The target was a bacterial copper-binding protein of the cupredoxin family, or possibly one domain of it. Its site consisted mostly of loops, with a small hydrophobic patch among polar and charged residues.

Target sequence: MPRTRRALAALALFAALAWLTPAAQAGDTAITIDNFSFTPARVTVPAGTHVVWTNRDDIPHTVTSDDKPRTLKSSPLDTGDQYSMTFDKPGTYAYFCSLHPHMQGTVVVQ

Starting design, a 71-residue minibinder: QKSVYDLKYLYEIFKKFVKERGLSVKNEEEFEKAMEKFEDYLKEQGWKLDDEEILEDLAEYVWKKYRKENQ

Here is the predicted structure of the unmutated complex.
């Protein structure tokens, strides 16, 4: 058997290891609260993702879900304050600002 | 029904309210008493304050800000 074809199998092994770079999805996903809006308004993340909201608006806001009991329920966030959550379960998590209910967002967890 | 609150604005009103009435706010118990009076004042002024979660948010925001500023 020619040795050249078996050498290509070894190179494929190295290529497979390069494709298996660690998933750094434990890193934070950022949502900005500004101008009475959540940006991005809709995010899709894998299960286990840590999501961080930062209020950059000059008015206090909340992150509040409409389920009972509420999955998302922040305290009022002043300018620069943060709220965070790790989403372990797949699902669609709709939320709003309880002080300004027209401000809406969604986290989709896959 | 739909509520648009500026808690930052309401906090400034709270500070004036406490000062003008000489209310003591040295601890959480005194804060709770001052806050009850403040909520009554806001109702008398025509604010719609019948949502418990909004009242909790107001109180929590005001206490946090007051403690920071009077640390």
């Amino acid at each position: 058997m020619p040795r050249t074809r078996r050498a290509l199998a070894a190179l494929a092994l190295f290529a497979a290891l390069a494709w298996l770079t660690p998933a750094a999805q434990a890193g934070d996903t950022a949502i900005t609260i500004d101008n009475f809006s959540f940006t991005p308004a809709r995010v899709t993340v894998p299960a286990g993702t840590h999501v961080v909201w930062t209020n950059r608006d000059d008015i206090p806001h909340t992150v509040t879900s409409d389920d009972k009991p509420r999955t998302l329920k922040s305290s009022p966030l002043d300018t620069g304050d943060q709220y965070s959550m790790t989403f372990d379960k797949p699902g669609t998590y709709a939320y709003f600002c309880s002080l300004h209910p027209h401000m809406q967002g969604t986290v989709v967890v896959q | 029904q739909k509520s648009v609150y500026d808690l930052k604005y309401l906090y400034e009103i709270f500070k004036k309210f406490v000062k003008e009435r000489g209310l003591s706010v040295k601890n959480e118990e005194e804060f709770e008493k001052a806050m009850e009076k403040f909520e009554d004042y806001l109702k008398e002024q025509g604010w719609k304050l019948d949502d418990e979660e909004i009242l909790e948010d107001l109180a929590e925001y005001v206490w946090k800000k007051y403690r920071k500023e009077n640390q």

At the start, binder residues V4, Y5, L7 and K8 lay against target P60, P76, L99 and H100. From the binder's third helix, Y61 met the same two prolines, while E53, D57, E60, K64 and K65 paired with target R70, K73, S75, D81 and D78, respectively. All structures and effects described here were predicted by computation, and none was measured in an experiment.

## Mutant 1: D6E/L7M

In the binder, loop residue D6 grazed target I59 and P60, while L7 in the first helix nestled against target P60, P76 and L99. Predicted binding was reduced by D6E/L7M. The mutant could not be placed reliably on the target, and neither mutation could be singled out as the cause.

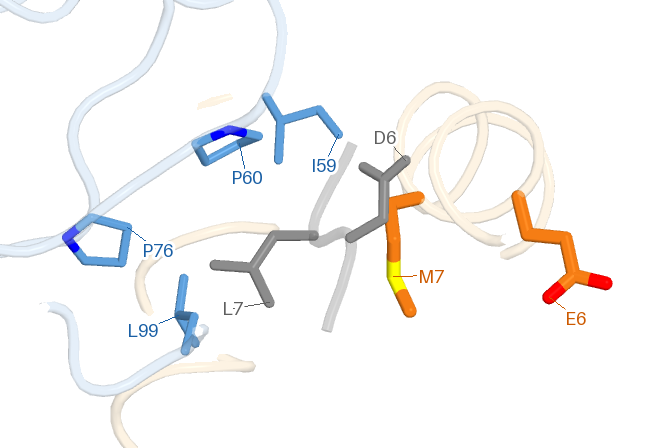
D6E/L7M laid onto the earlier pose, with old side chains in gray, new ones in orange and target I59, P60, P76 and L99 in blue. Here and below, any dashes link polar atoms that lie close in one sampled model; only those that persist from model to model count as bonds in the text.

## Mutant 2: D6P/E60T

D6P/E60T replaced the lightly engaged D6 along with E60, a third-helix residue hydrogen-bonded to target S75. The predicted effect was strongly negative, and no dependable pose emerged. Proline may have constrained the loop, or threonine may have been too short to reach the serine.

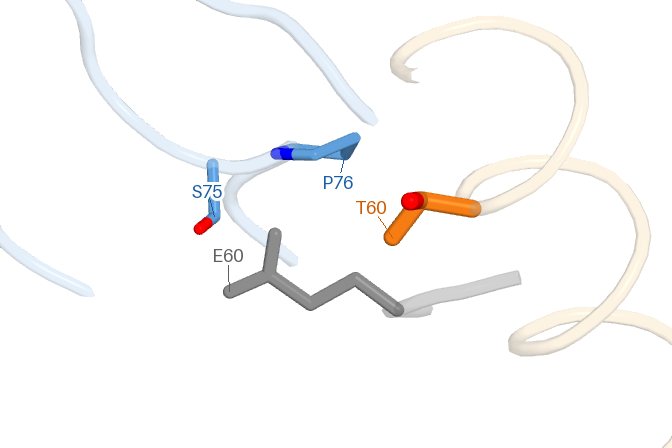
E60T beside target S75 and P76.

## Mutant 3: E60P

E60P put proline in place of the glutamate bonded to target S75. This was predicted to destabilize the complex. Proline only brushed target S75 and P76, and the binder shifted, losing contacts with target H100. Both the missing carboxylate and proline's tendency to disrupt helices may have contributed.

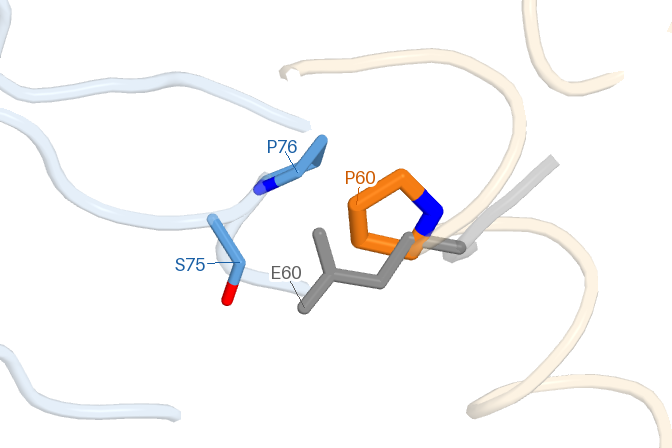
E60P with target S75 and P76.

## Mutant 4: I54Q

I54Q changed a third-helix isoleucine that made only glancing contact with target S98 and L99. Predicted binding improved, making this the best design so far. The glutamine hydrogen-bonded to the backbone of target S98, while binder K8, E53 and D57 gained polar contacts with target D58, K73 and S98, respectively. Its long amide side chain probably helped anchor the helix to this loop.

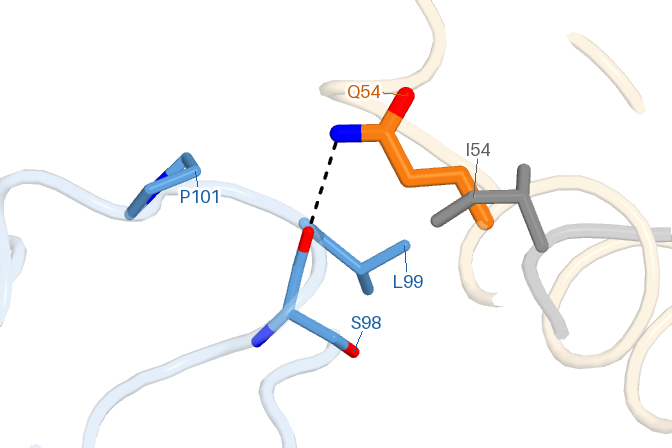
I54Q near target S98, L99 and P101.

## Mutant 5: D57V

Binder D57, in the third helix, rested on target P76 and L99 and hydrogen-bonded to target S98. D57V had a negative predicted effect. Valine packed against target T62, P76 and L99, but the hydrogen bond disappeared, as did the salt bridge from binder E53 to target K73. In this background, the added packing apparently did not repay the polar losses.

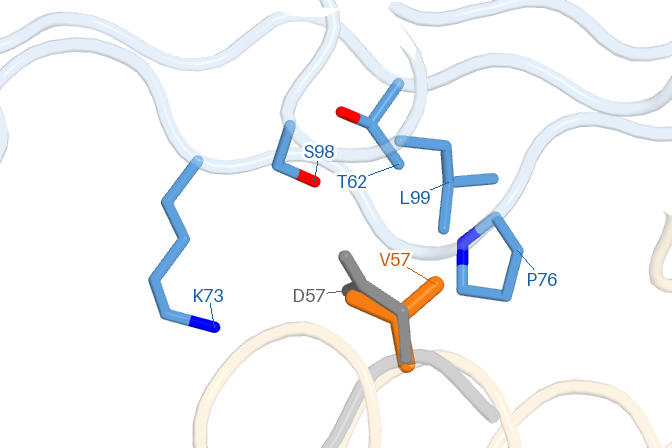
D57V among target T62, K73, P76, S98 and L99.

## Mutant 6: E60Q

E60Q kept the size but removed the charge of a side chain that bonded to target S75 and lay across it and P76. Predicted binding fell sharply. Glutamine scarcely reached either residue, and the shifted binder lost the backbone hydrogen bond between its Y5 and target H100. The carboxylate itself therefore seemed important, perhaps as the stronger hydrogen-bond acceptor.

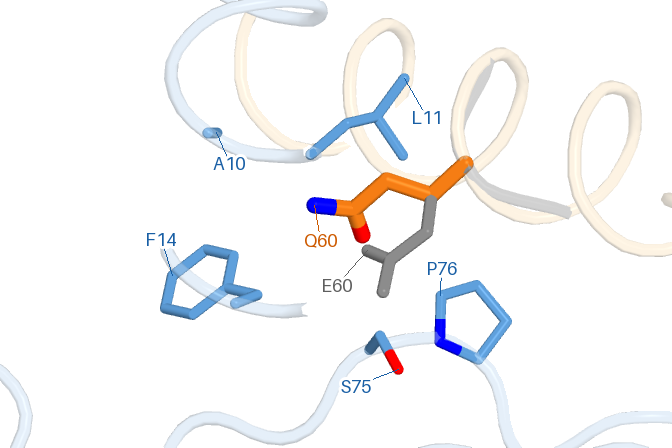
E60Q in the new pose, with target A10, L11, F14, S75 and P76.

## Mutant 7: E60V

E60V placed a short, branched hydrocarbon at the same contact with target S75 and P76. It was predicted to destabilize the complex greatly. Valine met target L11 and P76 as the binder moved, picking up contacts with the target's N-terminal segment. These apparently could not replace the lost hydrogen bonds to target S75 and H100.

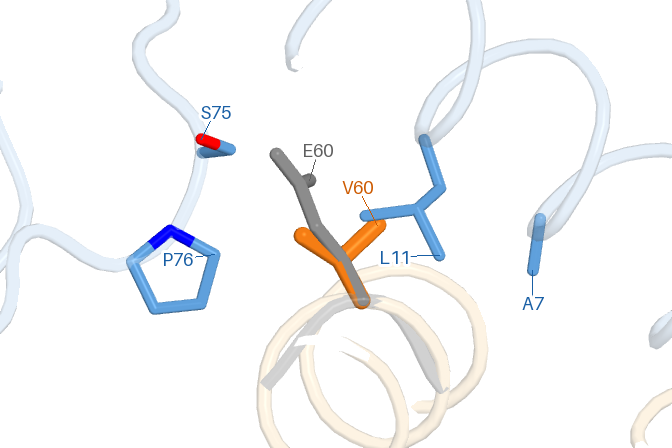
E60V in the new pose, with target A7, L11, S75 and P76.

## Mutant 8: Q54N

Q54N shortened by one methylene the side chain bonded to the backbone of target S98. The predicted effect was markedly negative. Asparagine held no lasting contact, and the pose changed, breaking bonds to target H100 and K73. An amide here probably needed glutamine's reach.

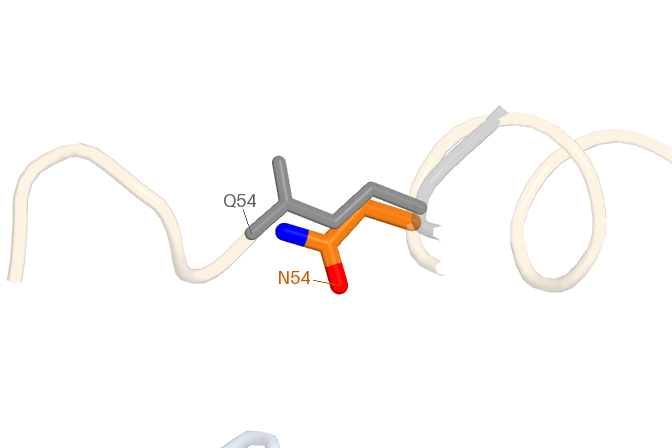
Q54N in the new pose, with no target residue close enough to draw.

## Mutant 9: V4Y

Binder V4, in the N-terminal loop, lightly touched target L99. With V4Y, predicted binding was reduced. The tyrosine found no steady partner and the binder shifted, suggesting that this edge of the site offered no place for a large ring.

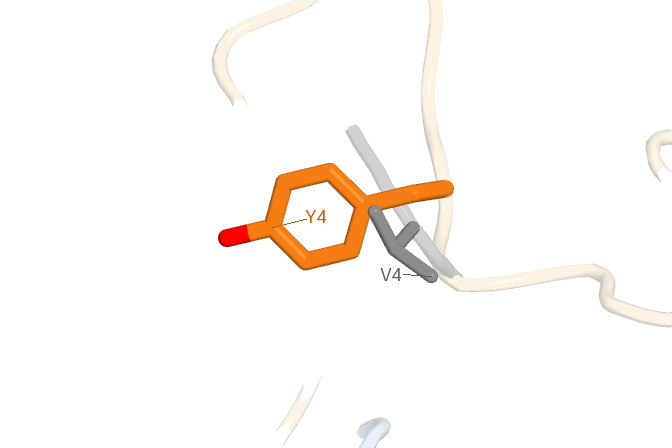
V4Y in the new pose, with no target residue within drawing range.

## Mutant 10: Y5V/K8F

Binder Y5 made a backbone hydrogen bond to target H100. Binder K8, in the first helix, bonded to the backbone of target D58, lay against target P60 and formed a salt bridge with target D78. Y5V/K8F was predicted to destabilize the complex severely, and its placement was uncertain. Phenylalanine could not supply lysine's polar bonds, although losing the tyrosine may also have mattered.

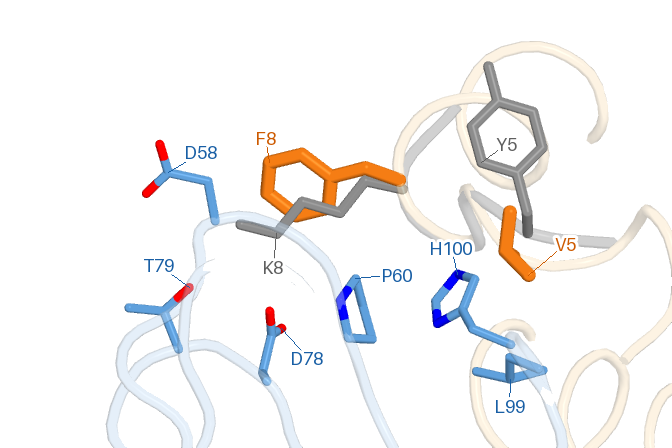
Y5V/K8F laid onto the earlier pose, with target D58, P60, D78, T79, L99 and H100.

## Mutant 11: Y9E

Y9E introduced an acid at a first-helix position with no persistent target contact. The predicted effect was positive, and Y9E joined I54Q in the best design so far. The pose shifted, but the glutamate also stayed clear of the target, so direct contacts did not explain the gain.

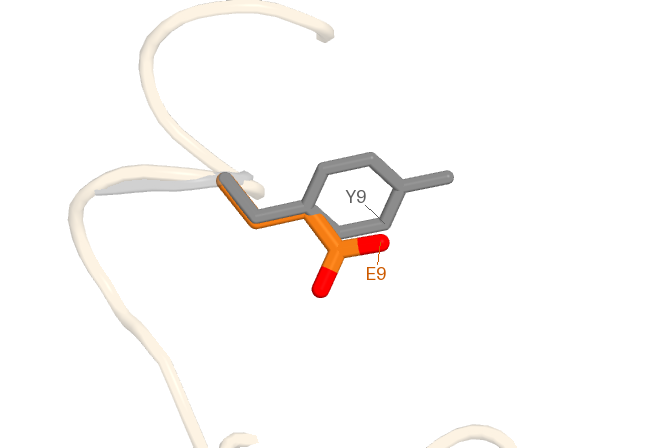
Y9E in the new pose, with no target residue near enough to show.

## Mutant 12: M35F

M35F enlarged a second-helix residue that did not steadily touch the target. Predicted binding was greatly reduced, and no reliable pose was found. The rigid ring may have disturbed the binder's own packing.

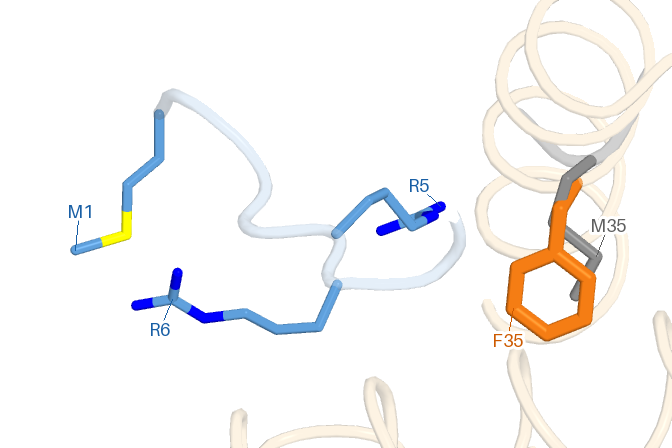
M35F with target M1, R5 and R6.

## Mutant 13: E36K

E36K reversed a charge in the second helix, also outside the interface. This was predicted to destabilize the complex. Lysine made no stable target contact either, leaving the cause unclear.

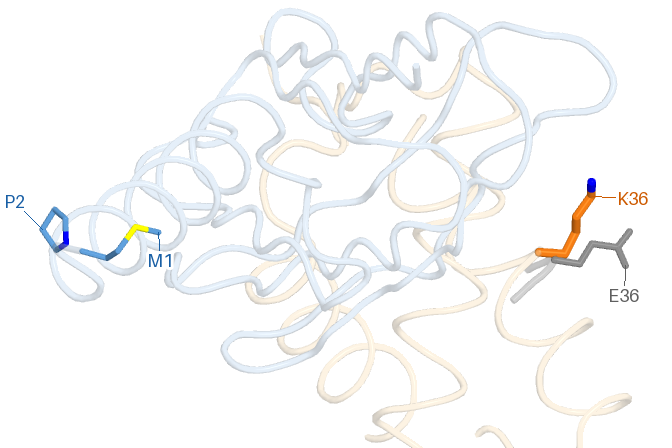
E36K with target M1 and P2.

## Mutant 14: L49V

Binder L49 lay in the loop before the third helix, without a regular partner on the target. L49V had a large negative predicted effect. Valine gained no contacts; one possibility was that leucine had supported the binder's fold.

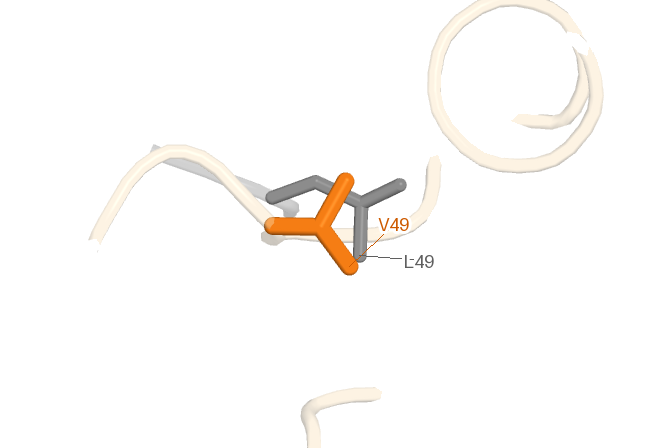
L49V, with no target residue close enough to draw.

## Mutant 15: K8G

K8G removed the side chain that leaned on target P60 and bonded to the backbone of target D58. Predicted binding dropped steeply, and the mutant had no well-defined pose. The lysine thus appeared important in its own right, through its contacts or because glycine loosened the helix.

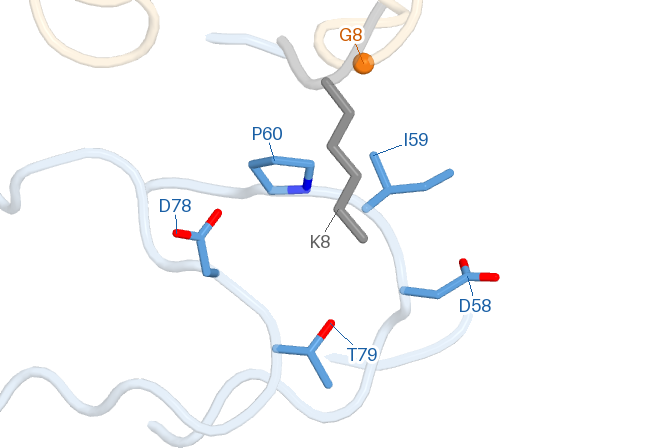
K8G beside target D58, I59, P60, D78 and T79.

## Mutant 16: E60V

E60V was repeated with Y9E present, again replacing the glutamate that engaged target S75 and P76. The predicted effect was strongly negative. Valine retained packing on target P76 but lost the serine contact. With no notable change of pose this time, the missing hydrogen bond was a likely cause.

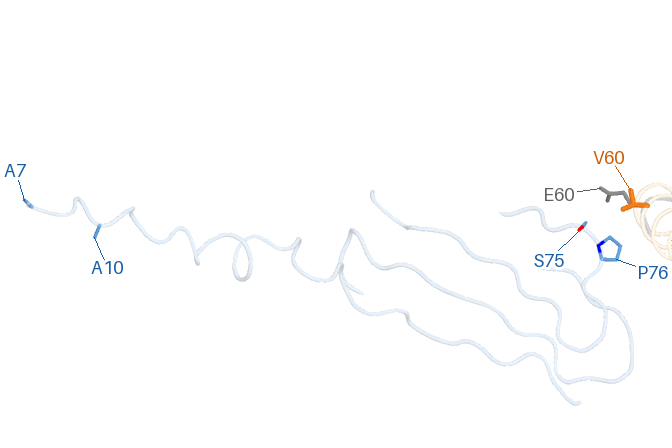
E60V near target A7, A10, S75 and P76.

## Mutant 17: D6N

D6N neutralized the loop aspartate, which by then rested against target I59. It was predicted to stabilize the complex and was carried forward with Y9E and I54Q. Asparagine kept the same contact. A neutral group may have been easier to accommodate beside the hydrophobic isoleucine, although no new interaction accounted for the gain.

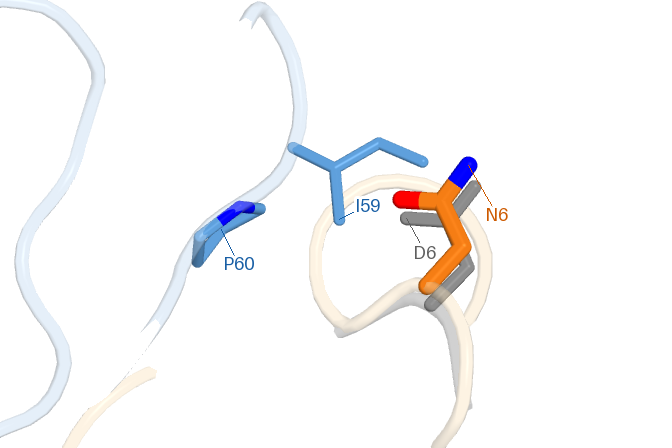
D6N beside target I59 and P60.

## Mutant 18: D57Y/E60Y

D57Y/E60Y exchanged two acids for aromatic rings. Binder D57 had polar bonds to target K73 and S98 and packed against target P76 and L99, while binder E60 engaged target S75 and P76. Predicted binding was much reduced. Both tyrosines touched target F14 in a shifted pose, and the bond to target S98 survived, but the acids' bonds to target K73 and S75 were gone. Binder Y5 also left target H100. Either the added bulk or the lost carboxylates could have been responsible.

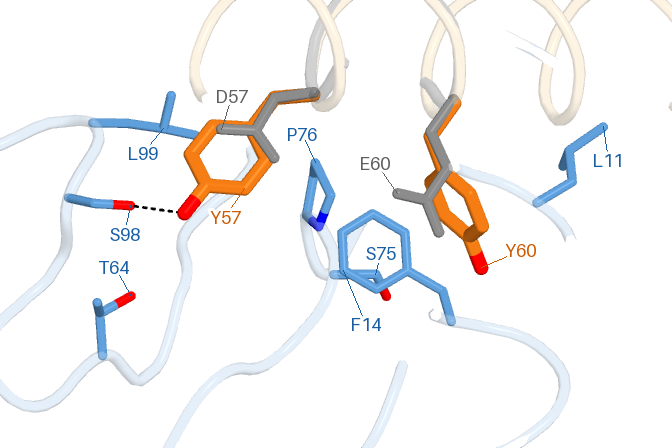
D57Y/E60Y in the new pose, with target F14, S75, P76, S98 and L99.

## Mutant 19: Q54V/D57V

Q54V/D57V replaced both side chains that hydrogen-bonded to target S98, including the aspartate paired with target K73. The predicted effect was positive, and both mutations were kept. In an adjusted pose, binder V57 packed against target T62, P76 and L99, while binder V54 skimmed target S98 and L99. D57V alone had reduced predicted binding, so the two valines may have suited this surface better than a mixed polar and nonpolar pair. However, D6N and Y9E had also arrived in the meantime, so the cause was not isolated.

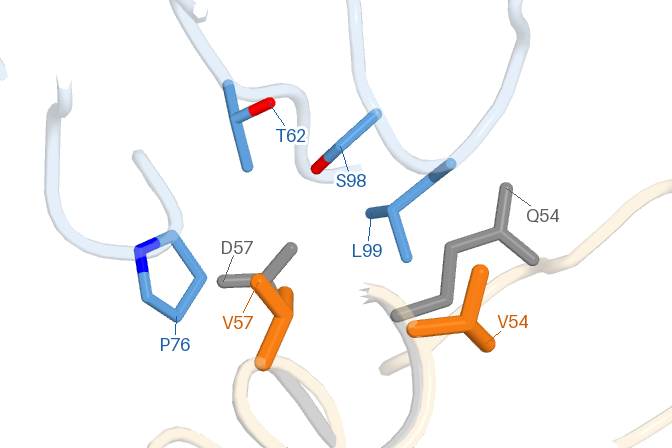
Q54V/D57V in the new pose, with target T62, P76, S98 and L99.

## The final design

Mutant 19 was the best overall. It differed from the start by D6N/Y9E/I54V/D57V, and its predicted binding was greatly improved, with a confidently modelled interface.

Final sequence: QKSVYNLKELYEIFKKFVKERGLSVKNEEEFEKAMEKFEDYLKEQGWKLDDEEVLEVLAEYVWKKYRKENQ

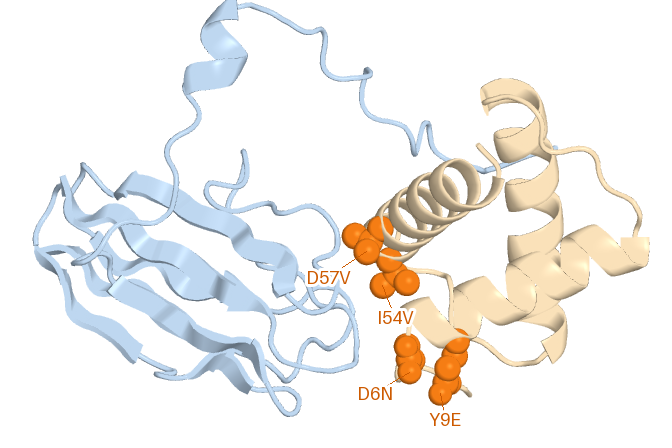
The whole final complex, with the target in pale blue, the binder in pale orange and side chains changed from the start as orange spheres.

## What the target wanted

The predictions favored a binder that covered target P60, P76 and L99 with nonpolar surface, supplied by binder Y5, L7, V57 and Y61, and surrounded it with polar bonds. The clearest preferences were for glutamate at binder position 60, facing target S75, and lysine at position 8, reaching target D58, D78 and T79. The backbone bond from binder Y5 to target H100 persisted, and salt bridges joined binder E53 to target R70 and K73, binder E56 to target K73, and binder K65 to target D78.

Asparagine was preferred to aspartate at binder position 6, and glutamate to tyrosine at position 9. Positions 54 and 57 were best considered together: glutamine with aspartate offered hydrogen bonds to target S98, but two valines were favored in the final background.

The predictions argued against replacing binder E60 or K8, even with a close match such as E60Q, and against asparagine at position 54 or tyrosine at position 4. New contacts with the target's N-terminal segment accompanied reduced predicted binding. Binder M35, E36 and L49 were also sensitive to the mutations tried, so lying outside the interface did not make a position safe to change.